# Interface edits in a minibinder against Mu-like prophage protein gp16

The target is Mu-like prophage protein gp16 from Acetobacteraceae.

Target sequence: MTTTQDRRASPARGAIYAKLHIARKELALPDEAYRDILHRMTGHTSAKYATIPALEKVLAHFRTLGWKPKKGSLSSSDKPHVRLVYAIWKDMAPMLDSGGTREALRAYVQRQTVSAAHPQGVSAPEFLDGMQAQKVIEGLKRWKARLERGLK

Starting binder sequence: MSKKQEKIIKETFESLLKDFDDDEPDDIVYAGYYVAEYYAVDLNPGEQKELYKLLKDMIEESIKKNKKKRKKR

Predicted complex (target, then binder):
Amino acid sequence: MTTTQDRRASPARGAIYAKLHIARKELALPDEAYRDILHRMTGHTSAKYATIPALEKVLAHFRTLGWKPKKGSLSSSDKPHVRLVYAIWKDMAPMLDSGGTREALRAYVQRQTVSAAHPQGVSAPEFLDGMQAQKVIEGLKRWKARLERGLK
Amino acid sequence: MSKKQEKIIKETFESLLKDFDDDEPDDIVYAGYYVAEYYAVDLNPGEQKELYKLLKDMIEESIKKNKKKRKKR
């Protein structure tokens, strides 16, 4: 075991990956040019090996090259309720026996959204509609409150 | 959703999936959600539903392939 690391918000890294590929497509960057920029600015030809701060610098560079993200998409591309689900789960993680895995969150979401209209439930927070998300969020808040009181 | 828009969206997501070897599935799921939301801004509700289904299917297929790839390593 070489390191113990805090669990970081998965949405932050995933969002950066999406922005990088949206930007490269909108800037019409060929794969070779995209990887050359990554290598020069991060030391890596793939974003998955680069740090979040380094990738943020790559995104800033794309903006100087003329990338103009669609208005509203950067501020509303994350459904607020999906982001809140992940935030509550992250806050709960130190109090959970499992440490708050994403697999456990997805299982919880699926169980909470089983209904006559959705017999299989919803497989991930990203796919929740507003009513489903409200139900999941309220359930998580109640669970968190129990954990904070020392209950299970 | 126009054929041109669909091609752009598919190509964007495909290039993203290519970079995610068999790494973190949750990052792939969230990245796919972001791509869908980014392009949904210009779509009506029916087209948005089609877009989310398309990307959900592509994400699930990628996760299956990545699980098999990890076992073969």
């Amino acid at each position: 075991m070489t390191t113990t690391q805090d669990r970081r918000a998965s949405p932050a890294r995933g969002a950066i990956y999406a922005k990088l590929h949206i930007a490269r497509k909108e800037l019409a960057l060929p794969d070779e040019a995209y990887r050359d920029i990554l290598h020069r600015m991060t030391g890596h030809t793939s974003a998955k090996y680069a740090t979040i701060p380094a990738l943020e610098k790559v995104l800033a560079h794309f903006r100087t090259l003329g990338w103009k993200p669609k208005k509203g998409s950067l501020s509303s591309s994350d459904k607020p309720h999906v982001r809140l689900v992940y935030a509550i789960w992250k806050d709960m993680a130190p109090m959970l026996d499992s440490g708050g895995t994403r697999e456990a969150l997805r299982a919880y979401v699926q169980r909470q959204t089983v209904s006559a209209a959705h017999p299989q439930g919803v497989s991930a927070p990203e796919f929740l509609d507003g009513m489903q998300a409200q139900k999941v969020i309220e359930g998580l808040k109640r669970w968190k409150a129990r954990l904070e009181r020392g209950l299970k | 959703m126009s054929k041109k828009q669909e091609k752009i969206i598919k190509e964007t997501f495909e290039s993203l999936l290519k970079d995610f070897d068999d790494d973190e599935p949750d990052d792939i799921v969230y990245a796919g959600y972001y791509v869908a939301e980014y392009y949904a801004v210009d779509l009506n509700p029916g087209e948005q539903k089609e877009l989310y289904k398309l990307l959900k299917d592509m994400i699930e297929e990628s996760i299956k392939k990545n699980k098999k790839k990890r076992k073969k390593r």

All structures and binding outcomes here are computed predictions, not measurements.

## 1. F20L

For the F20L variant, predicted affinity rises relative to the starting design, making it the incumbent. Both side chains at this loop position rest against target Y17. Binder D19 gains a hydrogen bond to target Y34, while binder Y34 loses contact with target A18 and K19. The aromatic ring appears unnecessary, but the contacts do not clearly explain leucine's advantage.

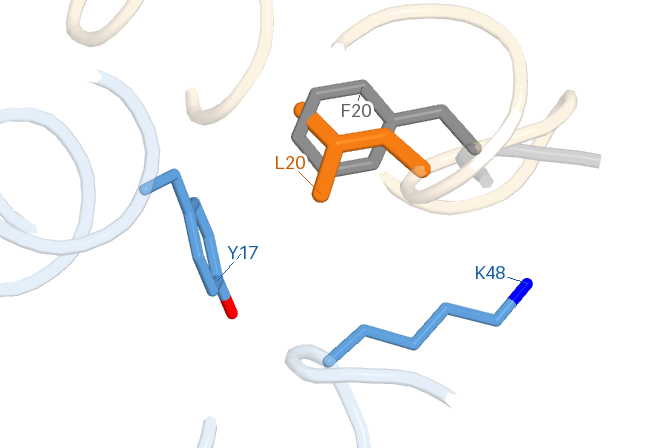
F20L, with the old side chain in gray, the new one in orange, and target Y17 and K48 in blue. These views use one predicted model apiece and draw its polar contacts as dashes; the text counts only contacts that most of the models share.

## 2. T12S/P45K

The T12S/P45K variant is predicted to bind less strongly than the incumbent and is dropped. In helix 1, T12 packs against target H21 and I22, whereas serine only hydrogen bonds to H21. The pose shifts, and binder I8 and E11 lose target K25. Position 45 in helix 3 has no stable contact either way, so threonine's missing methyl is the likelier cause, though it is not tested alone.

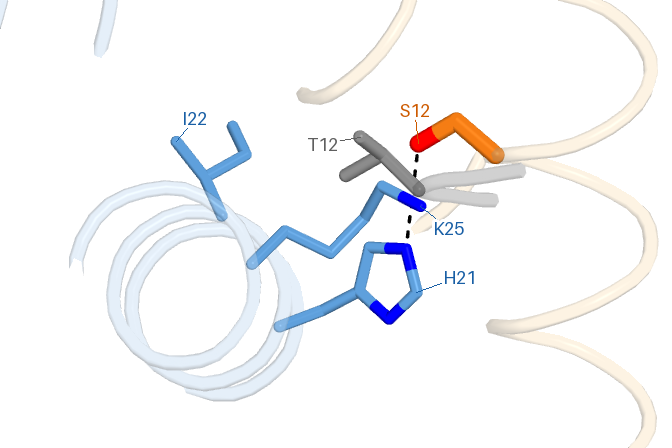
T12S beside target H21, I22 and K25.

## 3. I8Y/D42F

Relative to the incumbent, I8Y/D42F gives about the same predicted binding and is not kept. Tyrosine preserves the helix 1 packing against target K25, while F42 forfeits a loop salt bridge to target K70. In the shifted pose, binder L20 and D22 reach target K48, so the lost bridge may be dispensable or compensated.

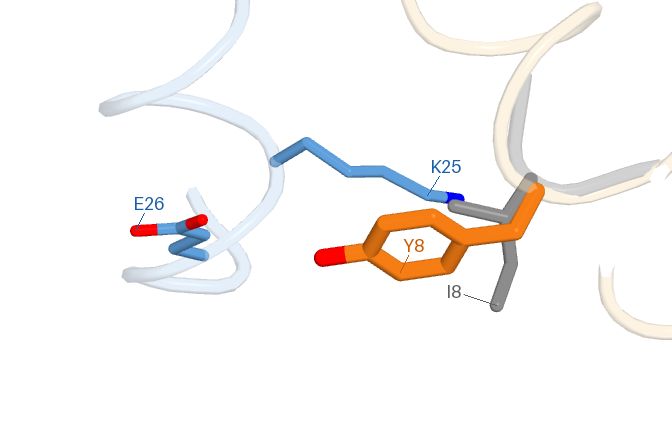
I8Y near target K25 and E26, with the old binder superposed on the new pose.

## 4. Y38L

Versus the incumbent, the Y38L variant is predicted to be much the weaker binder and is discarded. Y38 in helix 2 lies against target I22, E26, K70, S73 and L74, hydrogen bonding to E26 and the K70 backbone. With leucine, no reliable pose emerges. This site probably needs tyrosine's broad ring, its polar tip or both.

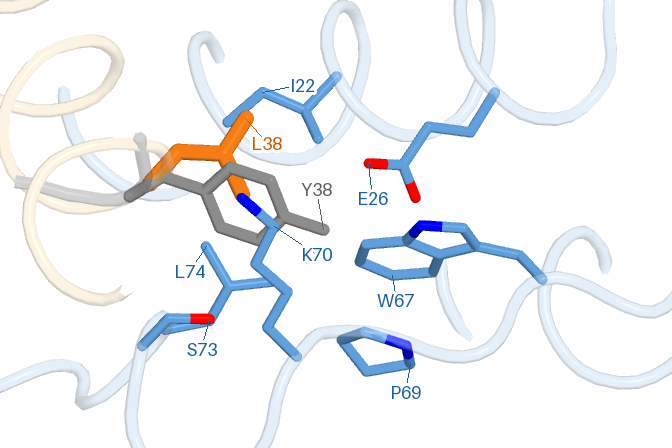
Y38L superposed on the earlier pose, among target I22, E26, K70, S73 and L74.

## 5. Y30S/E60H

For the Y30S/E60H variant, computed affinity stays about level, and the incumbent stands. Y30 in helix 2 covers target A9, S10 and P11 and hydrogen bonds to R102, whereas serine only grazes the surface. In helix 3, H60 loses glutamate's hydrogen bond to target S123. Neither original side chain seems essential, although renewed packing of binder Y34 against target A18 and K19 may offset the losses.

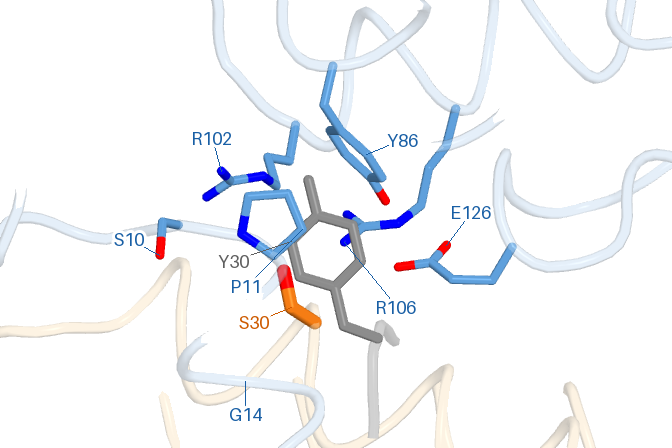
Y30S near target S10, P11, G14 and R102.

## 6. V41A

The V41A variant is expected to bind less strongly than the incumbent and is dropped. V41, at the end of helix 2, leans on target S73, while alanine makes no lasting contact. This small patch of packing apparently depends on valine's extra reach.

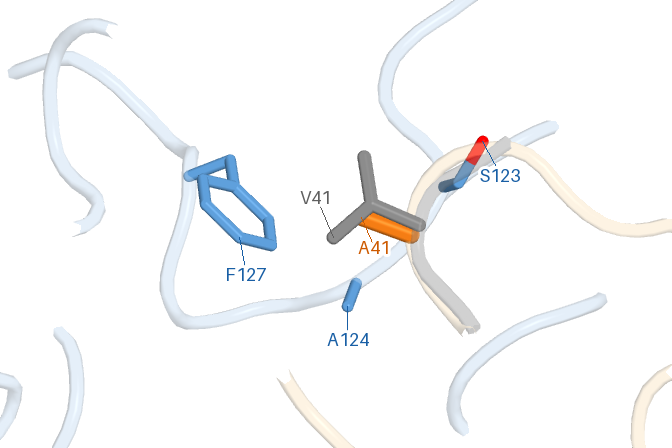
V41A with target S123, A124 and F127, the old binder overlaid on the new pose.

## 7. L20F/E37D

Relative to the incumbent, L20F/E37D makes a poorer predicted binder and is not kept. The restored phenylalanine still meets target Y17. In helix 2, the shorter D37 loses the salt bridge to target K79 and merely brushes P80. The pose moves, and binder L16 leaves target A18. Reversing the edit from trial 1 could explain the decline, so the aspartate's share is uncertain.

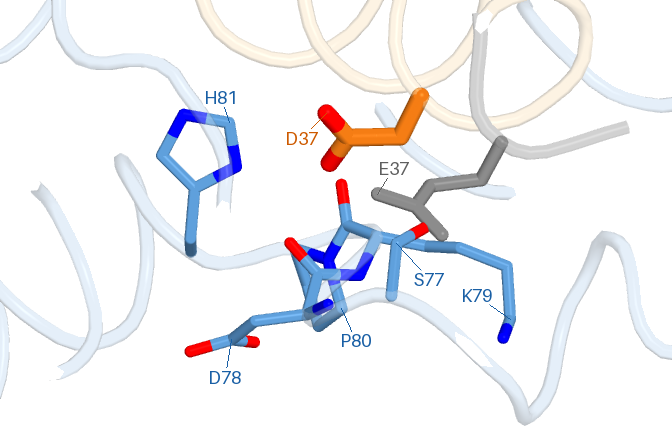
E37D beside target S77, K79 and P80.

## 8. E37W

Versus the incumbent, the E37W variant is modelled as the weaker binder and is set aside. Tryptophan gives up the salt bridge to target K79 and finds no stable partner. The pose shifts, bringing binder Y34 against target A18, K19 and I22. A bulky ring plausibly suits the lysine's surroundings less well than a polar side chain.

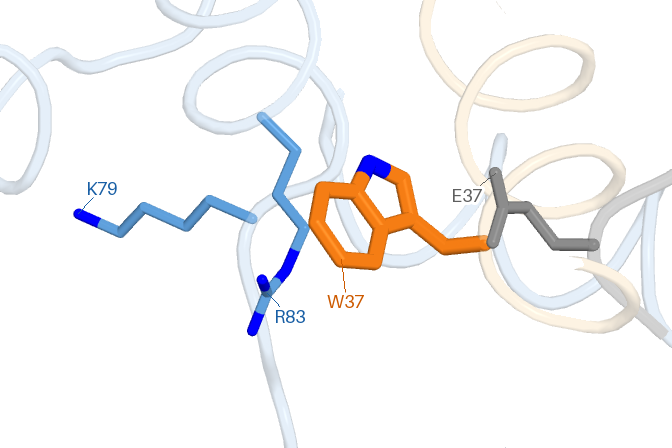
E37W near target K79 and R83.

## 9. V29H/E60N

For the V29H/E60N variant, predicted affinity is essentially unchanged, and the incumbent stays. Position 29 in helix 2 trades packing against target E126 for A124, and N60 loses the hydrogen bond to target S123. Together with trial 5, this suggests that binder E60 contributes little.

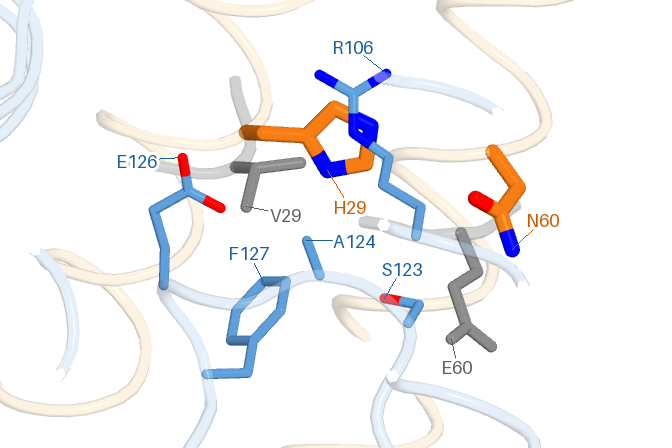
V29H/E60N with target S123, A124 and E126.

## 10. Y33A

The Y33A variant is predicted to bind about as strongly as the incumbent and is not adopted. Y33 in helix 2 contacts target K79 and E126 and hydrogen bonds to the K79 backbone. Alanine loses all of this, while the pose adjusts and binder Y34 regains target A18 and K19. Even a well-connected tyrosine can apparently be expendable.

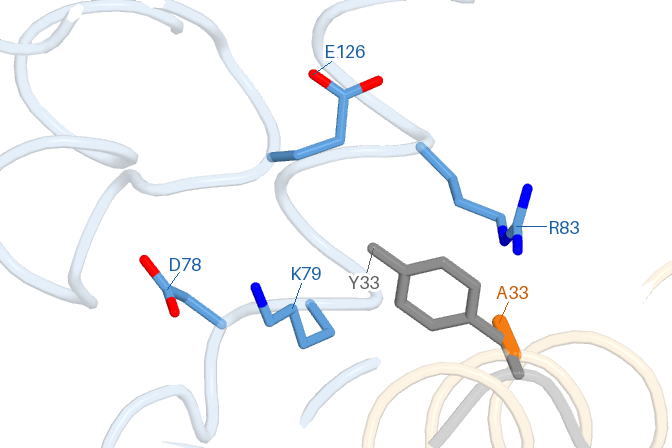
Y33A near target D78, K79 and E126.

## 11. Y38Q/I59E

Relative to the incumbent, Y38Q/I59E makes a far poorer predicted binder and is discarded. The variant cannot be placed on the target with confidence. Glutamine can hydrogen bond but lacks the ring that lies against target I22 and L74, and E59 puts a charge where helix 3 meets target F127. Either could hurt, though trial 4 shows that replacing Y38 can suffice.

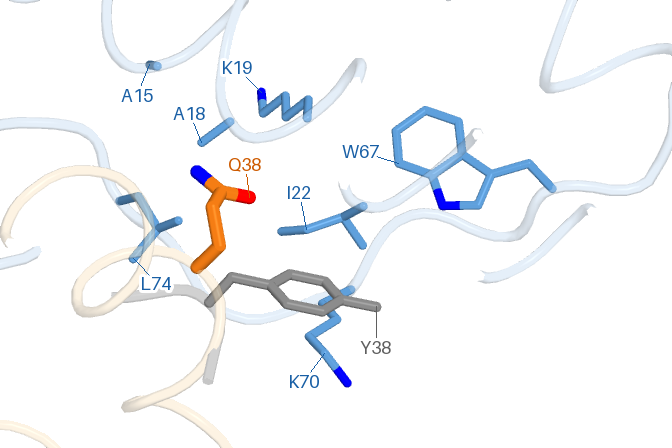
Y38Q with target K19, I22, K70 and L74.

## 12. Y30E/Y33F

Versus the incumbent, the Y30E/Y33F variant is a roughly equal binder in the prediction and is not retained. E30 exchanges tyrosine's contacts for packing against target G14. F33 still meets target K79 and E126 but lacks the hydroxyl that bonds to the K79 backbone. Both helix 2 positions again look tolerant.

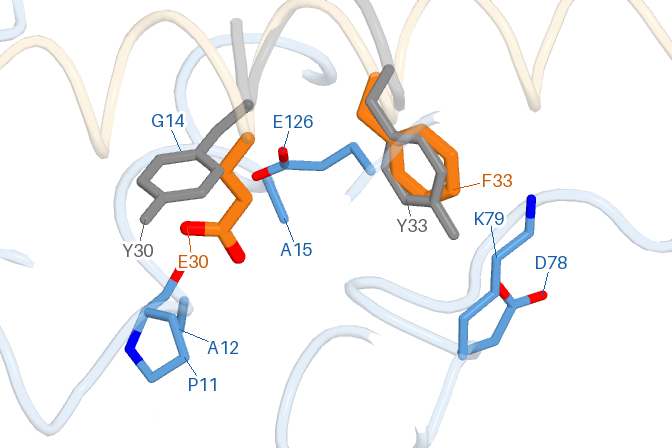
Y30E/Y33F with target P11, G14, K79 and E126.

## 13. V35L/E37N

For the V35L/E37N variant, predicted affinity rises, and it becomes the incumbent. In helix 2, the longer L35 reaches target I22 in place of A18. N37 only skims target K79, so the salt bridge is evidently not required. Binder D19 gains target A47, and binder Y34 recovers target A18 and K19. Better hydrophobic packing is a plausible cause, but neither edit is isolated.

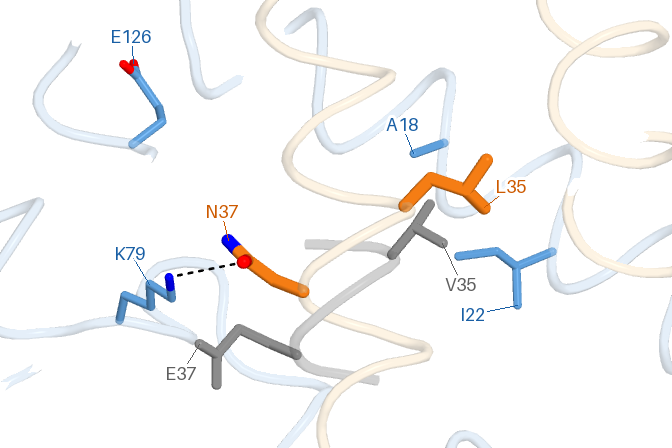
V35L/E37N with target A18, I22 and K79.

## 14. Y33G/K56Q

The Y33G/K56Q variant is predicted to bind more strongly than the incumbent and replaces it. In helix 3, K56 scarcely reaches target F127, whereas Q56 packs against it and hydrogen bonds to the side chain and backbone of target S123. G33 largely withdraws from target E126 and F127, and binder D27 gains a hydrogen bond to the target S10 backbone. The amide may suit the S123 loop, and removing the ring may let helix 2 settle, but the credit cannot be divided.

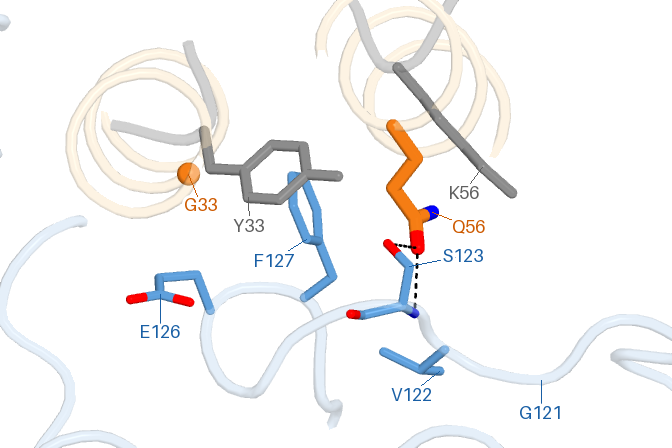
Y33G/K56Q with target S123, E126 and F127.

## 15. V41L/L55A

Relative to the incumbent, V41L/L55A gives far poorer computed binding and is dropped. V41 fits against target G72, S73 and S76, while leucine meets K70 instead. In helix 3, A55 nearly loses target F127. Binder D19 also loses hydrogen bonds to target Y34 and S46, suggesting that one or both size changes disturb the wider interface.

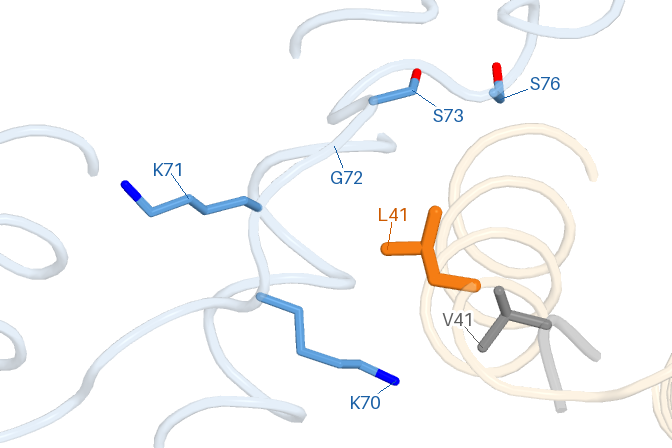
V41L beside target K70, G72, S73 and S76.

## 16. L16I

Versus the incumbent, the L16I variant is expected to be about as good a binder and is not carried forward. This helix 1 position keeps its packing against target H21 and adds A18, but loses its backbone hydrogen bond to H21. Either branched hydrophobic side chain seems to fit.

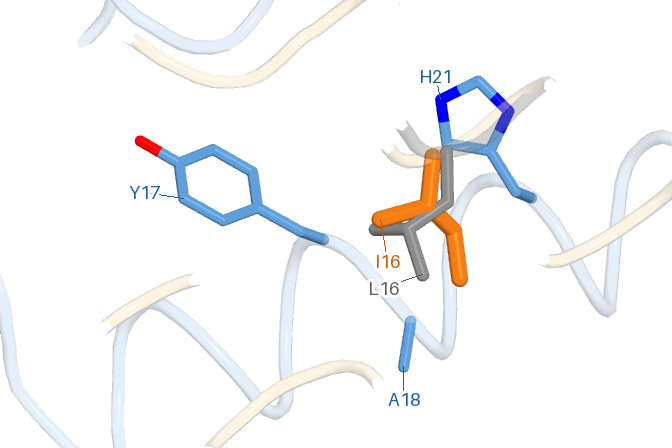
L16I near target Y17, A18 and H21.

## 17. E11Q/D19L

For the E11Q/D19L variant, predicted affinity falls sharply, and the incumbent stands. D19 in helix 1 forms a salt bridge with target R35 and hydrogen bonds to target H21, Y34, S46 and the A47 backbone. Leucine only rests against target H21 and Y34. On the same helix, neutral Q11 loses the salt bridge to target K25. Dismantling the aspartate's polar network probably matters more, although the edits are not separated.

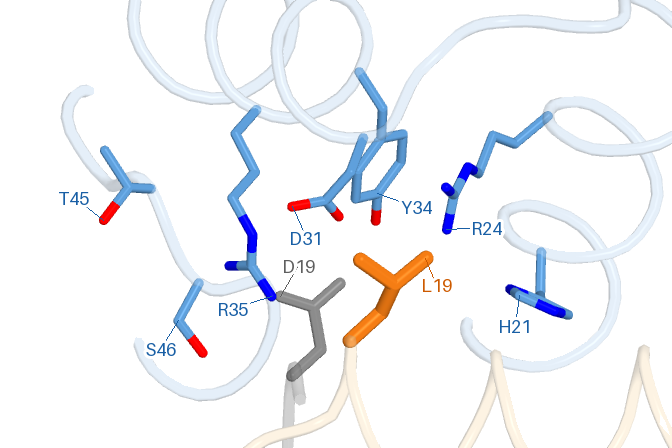
D19L among target H21, Y34, R35 and S46.

## 18. Y34F/Q56K

The Y34F/Q56K variant is predicted to bind less strongly than the incumbent and is not kept. In helix 2, F34 retains target A15, A18 and K19 but exchanges S77 for I22 and L74. K56 touches target S123 without glutamine's hydrogen bonds and leaves F127. This fits a useful role for Q56, though the missing tyrosine hydroxyl may also count.

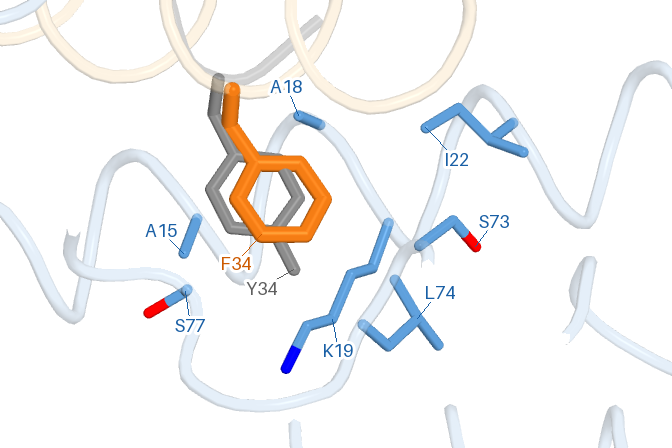
Y34F among target A15, A18, K19, I22, L74 and S77.

## Final design and target preferences

The best design is that of trial 14, which carries F20L/Y33G/V35L/E37N/K56Q. It has a confidently modelled interface and is predicted to bind far better than the start.

Final binder sequence: MSKKQEKIIKETFESLLKDLDDDEPDDIVYAGGYLANYYAVDLNPGEQKELYKLLQDMIEESIKKNKKKRKKR

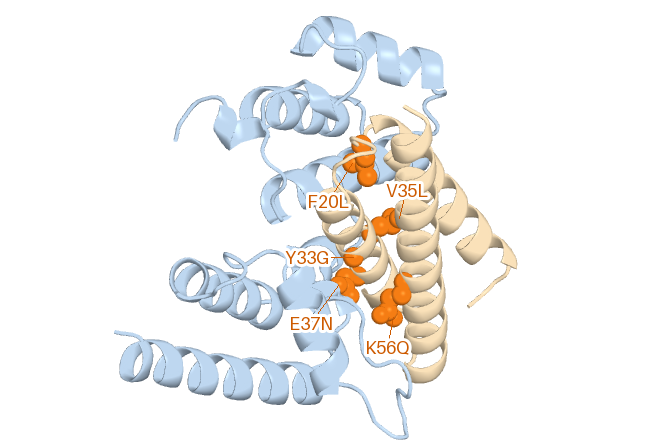
The final complex, with the target in pale blue, the binder in pale orange and side chains that differ from the start as orange spheres.

The predictions most clearly favor tyrosine at binder position 38, with its ring against target I22 and L74 and hydrogen bonds to E26 and the K70 backbone. Single edits also support valine at 41 and leucine at 20. Paired edits point less directly to aspartate at 19 for the polar site around target R35, glutamate at 11 for K25, and threonine at 12 and leucine at 35 for I22. They likewise favor asparagine at 37 near target K79, glutamine at 56 for S123, and hydrophobic side chains at 55 and 59 for F127.

Binder positions 8, 16, 29, 30, 33, 42 and 60 appear tolerant of the replacements tried. The predictions argue against removing the ring at 38, making 19 hydrophobic, placing a bulky aromatic at 37, or trimming the side chains at 12, 41 and 55.